Target, the PLAT domain of mouse arachidonate 12-lipoxygenase, 12R-type: ATYKVKVATGTDFFSGTLDSISLTIVGTQGESHKQRLNHFGRDFATGAVDDYTVQCQQDLGELIIIRLHKEPHSFLAKDPWYCNYVQICAPDCRVYHFPAYQWMDGYETLALREATGK

Starting nanobody: DVQLVESGGGLVQAGGSLRLSCAASGFTLIDYRMYWGRQAPGKGREWVSGIRAGYDDKAYASSVKGRFTISRDNAKNTLYLQMNNLKPEDTALYYCVKMELGYDDDTGLYEPVYYWGQGTQVTVSS

Predicted structure:
Amino acid sequence: ATYKVKVATGTDFFSGTLDSISLTIVGTQGESHKQRLNHFGRDFATGAVDDYTVQCQQDLGELIIIRLHKEPHSFLAKDPWYCNYVQICAPDCRVYHFPAYQWMDGYETLALREATGK
Amino acid sequence: DVQLVESGGGLVQAGGSLRLSCAASGFTLIDYRMYWGRQAPGKGREWVSGIRAGYDDKAYASSVKGRFTISRDNAKNTLYLQMNNLKPEDTALYYCVKMELGYDDDTGLYEPVYYWGQGTQVTVSS
Repeated sequence: ATYKVKVATGTDFFSGTLDSISLTIVGTQGESHKQRLNHFGRDFATGAVDDYTVQCQQDLGELIIIRLHKEPHSFLAKDPWYCNYVQICAPDCRVYHFPAYQWMDGYETLALREATGK
Repeated sequence: DVQLVESGGGLVQAGGSLRLSCAASGFTLIDYRMYWGRQAPGKGREWVSGIRAGYDDKAYASSVKGRFTISRDNAKNTLYLQMNNLKPEDTALYYCVKMELGYDDDTGLYEPVYYWGQGTQVTVSS
């Protein structure tokens, strides 16, 4: 099953990161493997809305939670990231929203619940 | 103790140049995001430029892009702002700023904490 993922990075100076970001998607029917979000060019630049394709072996059903995993790019200093949101388009074209609007400082995992609009 | 001491300000005619310096002590400058901010008379503070921790990635406000250059000298633990083609609207008190994230136990979130120097005055005459 193919999921289309948008990741929006904050717009203030240095909201972006050079550290690695991986994604786990959790649905009612299962979880994805952790997958590094990587495309041509720079990932997670300040003000960017990056598009990724994430392949899962099975349909995950209704999406509930995602986890963002921040990992070192190199052995240089940690590089904080301000994530605005993640948006996921499921294979059935249903769109799920995962607001963050927060910093990830070190090498950590951030869990985000799917928003209902409330 | 974190200390940020700015210098190099002064009076300059429009079209001129100045180089600001910020001597940092109490921390290793390359490990932190560093900024230049400014406050013009009768206005709020605004960000001018920034430089990323560990790398030479740089950012600039649109009003100064192409005219100002941020840099650092890690051996001297000093941050610089080269200001070229200065305009009267660049007149302001210029601040060196260190940023770090502090953990807020109440929210469970990291929030930015900024350390500001005392500033150095730049005055651009027409």

The site combines target loops bearing Phe13, Phe14, Leu18, Asp79, Pro80 and Asp105 with strand residues including Gln102, Trp103 and Glu108. The nanobody's CDR1, CDR2 and framework Trp47 gather around the phenylalanines, while CDR3 covers the Trp103 side. Numbering is sequential along each chain, not an antibody scheme. All structures and outcomes here are computed, and none has been checked by experiment.

The first mutant combines A53P in CDR2 with L109R and Y110W in CDR3, and predicted affinity increases greatly. Arg109 lies against target Gln102 as the leucine did, Trp110 takes over the tyrosine's contact with target Asp105, and position 53 stays off the target. Binder Arg33 gains contact with Trp103 but gives up its salt bridge to Asp79 and its hydrogen bond to the Pro80 backbone, while binder Asp56 pairs with target Arg42. A broader ring or a stiffer CDR2 may help, though the effects cannot be separated. This becomes the working design.

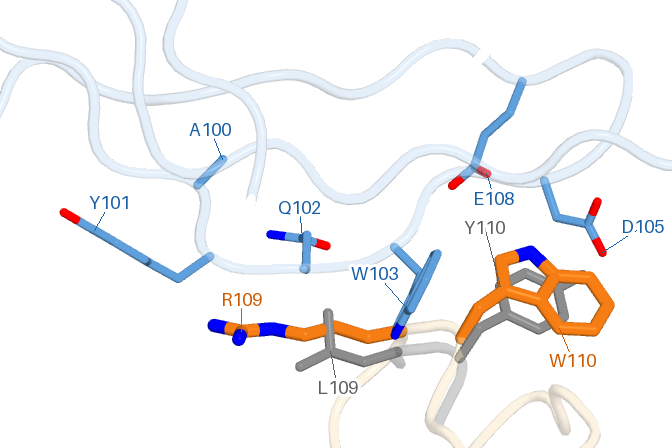
Y110W and L109R beside target Gln102, Trp103, Asp105 and Glu108, with old side chains gray, new ones orange and target residues blue. Each close-up shows one of several predicted models, with close polar atoms joined by dashes; the text follows the consensus of the predictions, so the two can differ.

R52D with L101R ranks far lower. In the working design, CDR2 Arg52 forms a salt bridge with target Asp79, and CDR3 Leu101 nestles against target Pro80, Trp103 and Asp105. The mutant cannot be placed reliably, but an acid facing Asp79 and a charge in a largely nonpolar niche are both plausible liabilities.

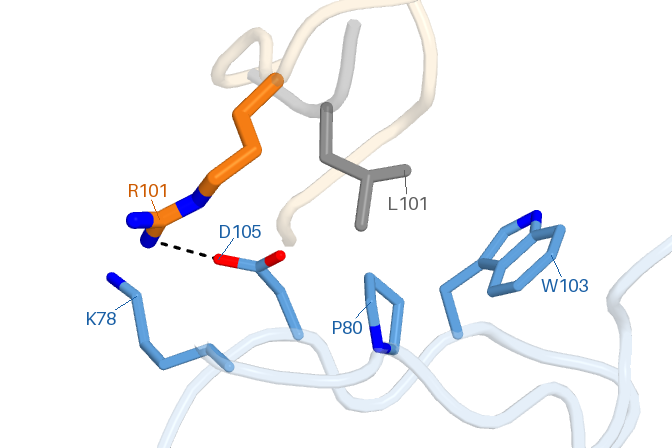
L101R with target Lys78, Pro80, Trp103 and Asp105.

For R52K and D56P, both in CDR2, the predicted effect is positive. Lys52 keeps the contact with target Phe14 and the bridge to Asp79 without the arginine's close approach to target Arg42, which may relieve repulsion. Pro56 gives up the aspartate's bridge to Arg42, while binder Arg33 recovers its polar links to Asp79 and Pro80. Both mutations join the working design.

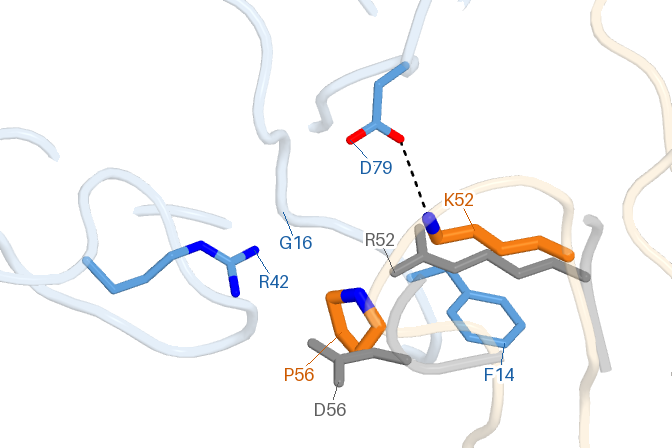
R52K and D56P near target Phe14, Arg42 and Asp79.

The CDR1 pair R33Y and Y35W is computed to be strongly unfavorable. Arg33 had donated hydrogen bonds to the target backbone at Phe14 and Pro80, and Tyr35 had rested against Phe13 and Phe14. No dependable binding mode emerges, perhaps because tyrosine cannot reproduce those bonds or tryptophan crowds the phenylalanines.

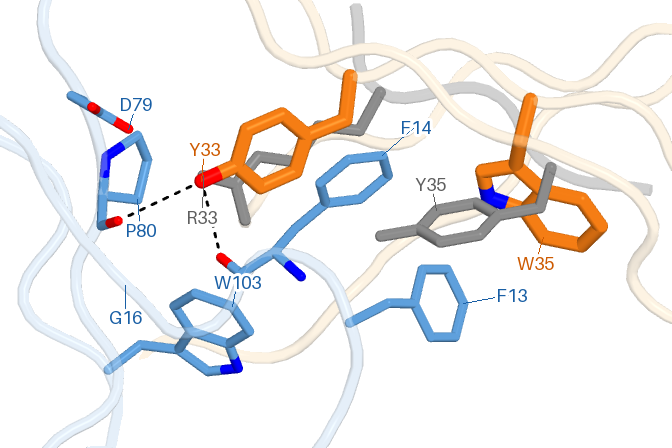
R33Y and Y35W among target Phe13, Phe14, Asp79, Pro80 and Trp103.

With D57S and L101F, predicted affinity decreases. CDR2 position 57 only grazes target Phe14 either way, and Phe101 meets the same residues as the leucine. Elsewhere in CDR3, Arg109 gains a hydrogen bond to target Gln102 and Pro112 settles against Trp103, but Trp110 loses the working design's hydrogen bond to target Glu108. The larger ring may nudge the loop out of position.

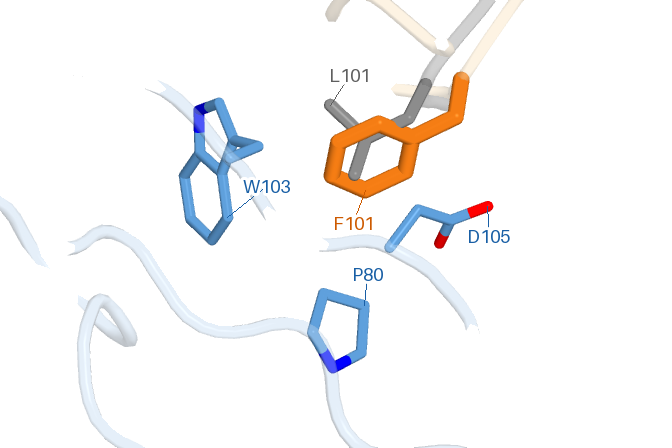
L101F against target Pro80, Trp103 and Asp105.

Combining R33I, P56I and L101F produces a mutant that ranks much lower. Ile33 touches only target Phe14, forfeiting the arginine's hydrogen bonds, salt bridge and reach to Trp103, and Ile56 makes no lasting contact. Phe101 retains its neighbors, but binder Met99 leaves Trp103 and Trp110 leaves Asp105 and Glu108. The steeper fall than in the previous Phe101 mutant may reflect the missing arginine, although the other mutations differ too.

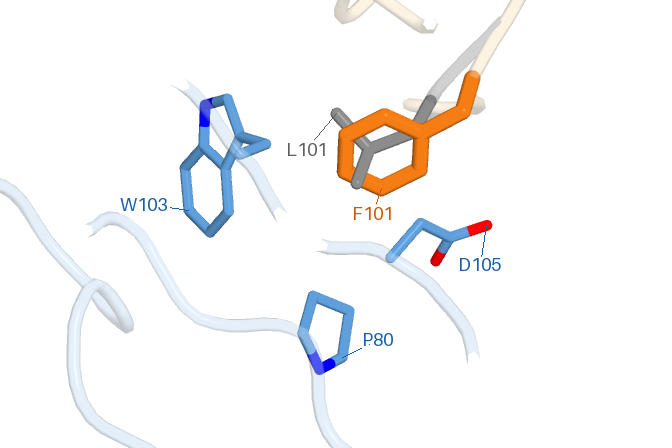
L101F, from the triple mutant, beside target Pro80, Trp103 and Asp105.

K52I, R109T and W110K together have a large negative predicted effect. They remove the lysine that pairs with target Asp79, shorten the side chain against Gln102 and replace the ring that meets Asp105 and Glu108. Lysine might seem suited to those last two acids, but the complex is too uncertain to show whether it reaches them.

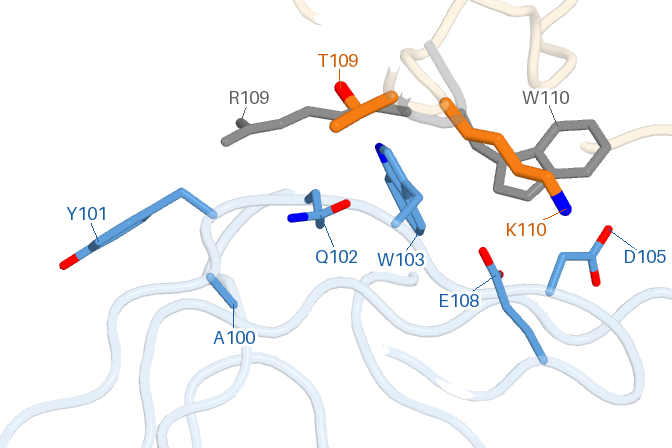
W110K and R109T near target Gln102, Asp105 and Glu108.

Predicted affinity drops sharply for L101E with P112W, both in CDR3. Glutamate puts a negative charge where leucine lay against target Pro80 and Trp103, close to the acidic Asp105. Tryptophan adds bulk where proline only brushed Trp103. Either could disturb the loop, and the mutant has no trustworthy docked position.

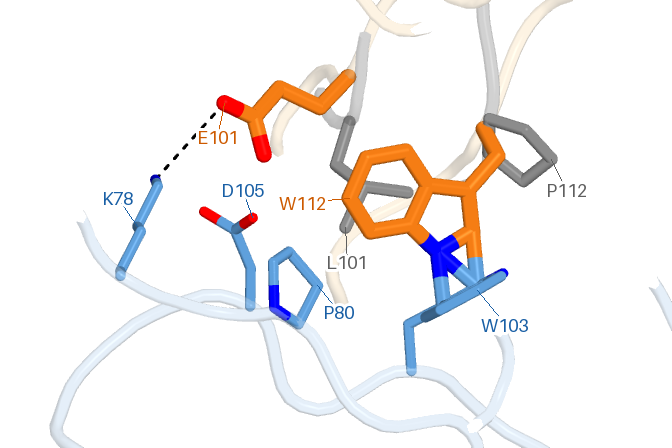
L101E and P112W with target Lys78, Pro80, Trp103 and Asp105.

The mutant carrying R33I and R109I ranks far below the working design. Ile109 still lies against target Gln102, whereas Ile33 again meets only Phe14. The contacts point to position 33, where a short hydrocarbon side chain can neither donate hydrogen bonds nor extend to Pro80 and Trp103.

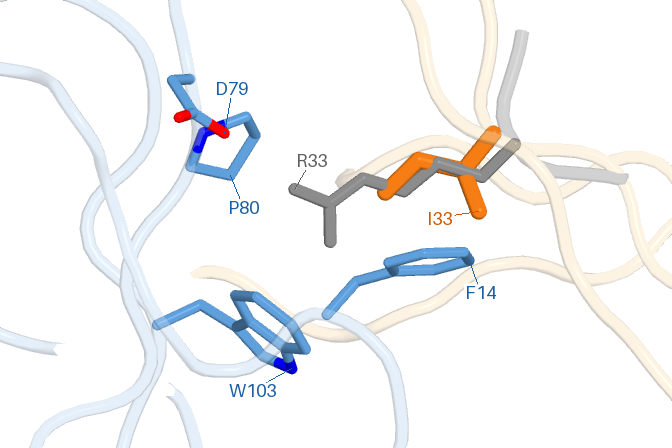
R33I with target Phe14, Asp79, Pro80 and Trp103.

Y35I plus R109Y is computed to be highly unfavorable. Tyr109 maintains the contact with target Gln102, but Ile35 reaches only Phe14 and loses Phe13. Binder Arg33 also trades Trp103 for closer contact with Phe14, and binder Asp57 picks up a salt bridge to Arg42. Reduced aromatic coverage of Phe13 is a reasonable explanation for the loss.

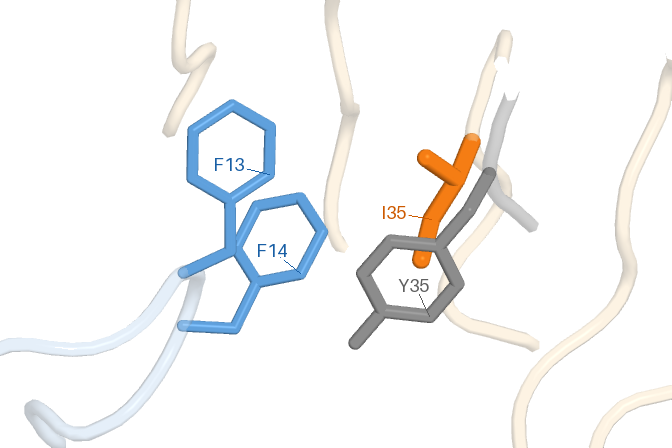
Y35I next to target Phe13 and Phe14.

Pairing Y35T with L101F causes a large decrease in predicted affinity. Threonine is much smaller than the tyrosine that spanned target Phe13 and Phe14, and the binder's placement becomes uncertain. Earlier Phe101 mutants still docked, which casts more suspicion on position 35.

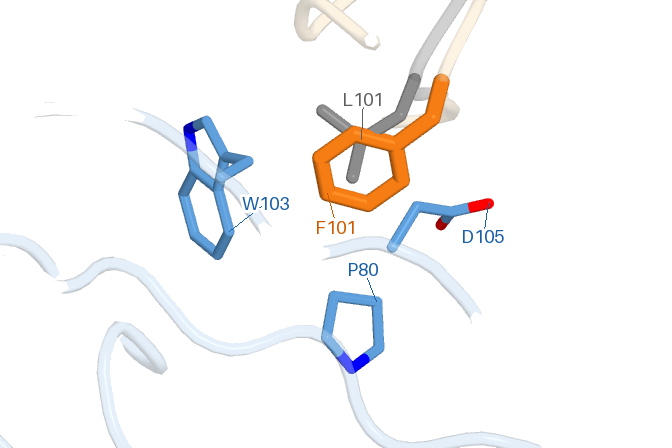
L101F, from the mutant with Y35T, near target Pro80, Trp103 and Asp105.

For K52F, M99V and P112Y, the predicted effect is strongly negative. Phenylalanine cannot replace the lysine's salt bridge to target Asp79. In CDR3, valine shortens the side chain that lay against target Trp103, while tyrosine enlarges one that skimmed it. Without a credible complex, the cause remains unresolved.

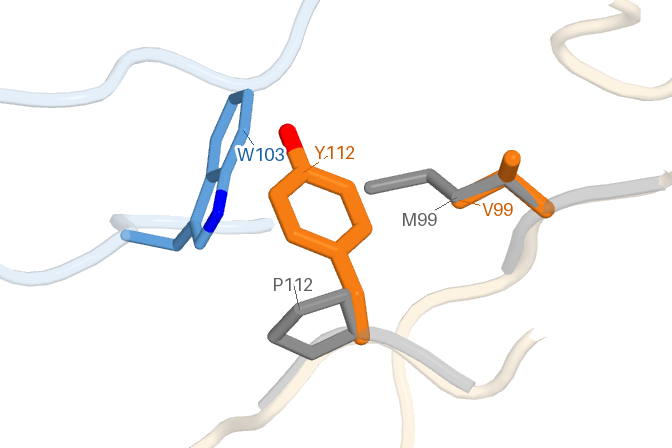
P112Y and M99V beside target Trp103, with the variant laid onto the earlier design's pose.

P56L with K58R leaves predicted affinity essentially unchanged, and neither mutation is kept. Pro56 had only glanced off target Phe14 and Arg42, and Leu56 has no consistent partner. Position 58 is marginal to Phe14 as either lysine or arginine. This edge of CDR2 appears to tolerate some variation.

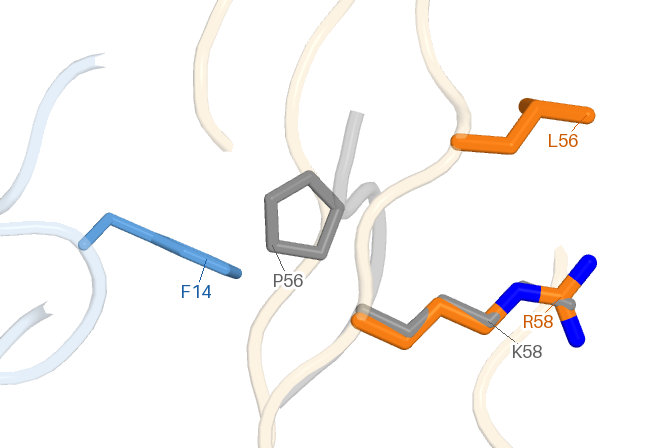
P56L and K58R near target Phe14, with the old binder laid onto the new pose.

R33I returns alongside Y55L, and the mutant ranks much lower. Ile33 is once more confined to target Phe14, and CDR2 Leu55 scarcely reaches the target Leu18 that tyrosine rested against. All three Ile33 mutants fare badly with different companions, which suggests that the arginine matters, though it is never changed alone.

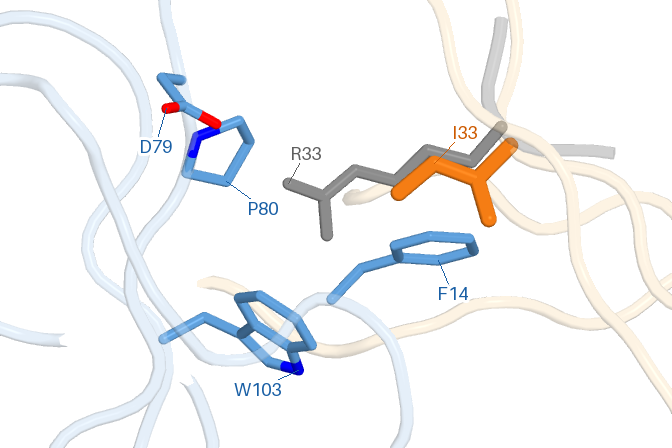
R33I, from the mutant with Y55L, facing target Phe14, Asp79, Pro80 and Trp103.

K58A together with L101E is computed to be very unfavorable. Binder Lys58 had little contact to lose, whereas Leu101 sat against target Pro80, Trp103 and Asp105. As with the other charged replacements at 101, no reliable arrangement is found, so the glutamate is the likelier cause.

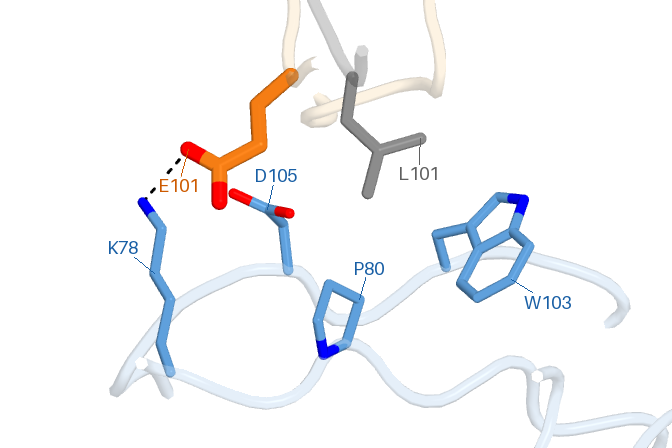
L101E, from the mutant with K58A, among target Lys78, Pro80, Trp103 and Asp105.

With I51L in CDR2 and G102A in CDR3, predicted affinity increases. Position 51 remains at the fringe of target Phe14 and binder position 102 stays off the target, so their own contacts do not explain the gain. Binder Tyr55 now hydrogen-bonds to the target Ala77 backbone and leans against Asp79, while Arg33 loses its salt bridge and its bond to the Pro80 backbone. A subtle change in loop shape may be responsible. Both mutations enter the working design.

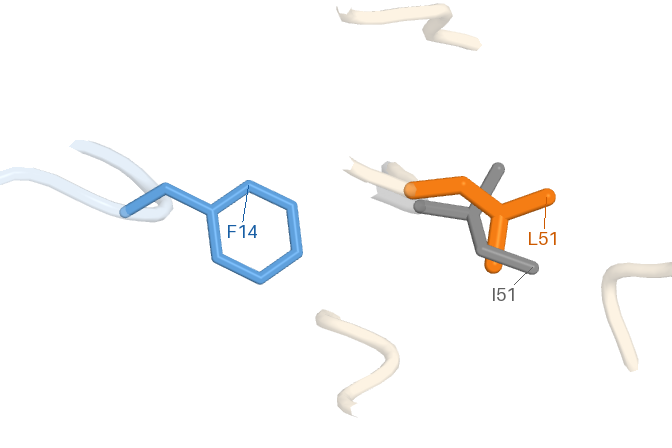
I51L beside target Phe14.

The combination of R33N, K52Q and P112Y ranks far lower. Asparagine lacks the reach of Arg33 to target Pro80 and Trp103, glutamine lacks the charge Lys52 offers Asp79, and tyrosine adds bulk beside Trp103. The binding mode is again uncertain, so neutral polar groups seem poor substitutes, though Tyr112 may share the blame.

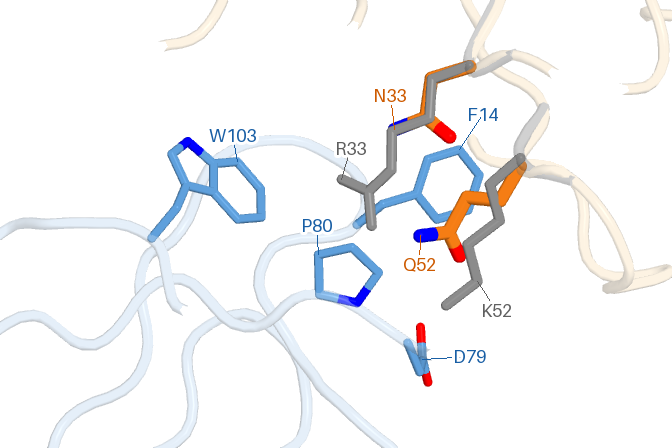
R33N and K52Q near target Phe14, Asp79, Pro80 and Trp103, with the variant laid onto the earlier design's pose.

The best design overall carries I51L, R52K, A53P, D56P, G102A, L109R and Y110W. It ranks far higher than the start, and its interface is predicted with confidence.

Final nanobody: DVQLVESGGGLVQAGGSLRLSCAASGFTLIDYRMYWGRQAPGKGREWVSGLKPGYPDKAYASSVKGRFTISRDNAKNTLYLQMNNLKPEDTALYYCVKMELAYDDDTGRWEPVYYWGQGTQVTVSS

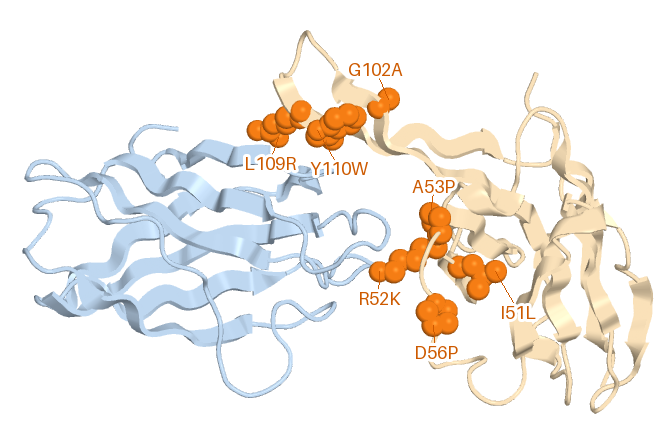
The whole final complex, with the target pale blue, the binder pale orange and side chains that differ from the start as orange spheres.

The predictions favor a binder that covers this target's exposed rings and meets Asp79 with a positive charge. Binder Tyr35, Trp47 and Ala59 cover target Phe13, with Ala59 also reaching Phe14. Position 52 suits a cation, with lysine in the higher-ranking designs. Arg33 hydrogen-bonds to the Phe14 backbone and extends to Pro80 and Trp103. Its salt bridge is lost in two improved mutants, so its length and backbone bonding may matter more. Tyr55 supplies a ring for target Leu18 and Leu76 and a hydrogen bond to Ala77.

In CDR3, the predictions favor nonpolar Met99 and Leu101 against target Trp103, Arg109 along Gln102, and Trp110 at Asp105 and Glu108. Changes with little direct contact, at binder positions 51, 53, 56 and 102, accompany the gains and may shape the loops. Because every mutation is made in combination, these preferences are inferences. The computed results argue against replacing Arg33 or Tyr35, removing the positive charge at 52, putting a charge or a larger ring at 101, and adding aromatic bulk at 112.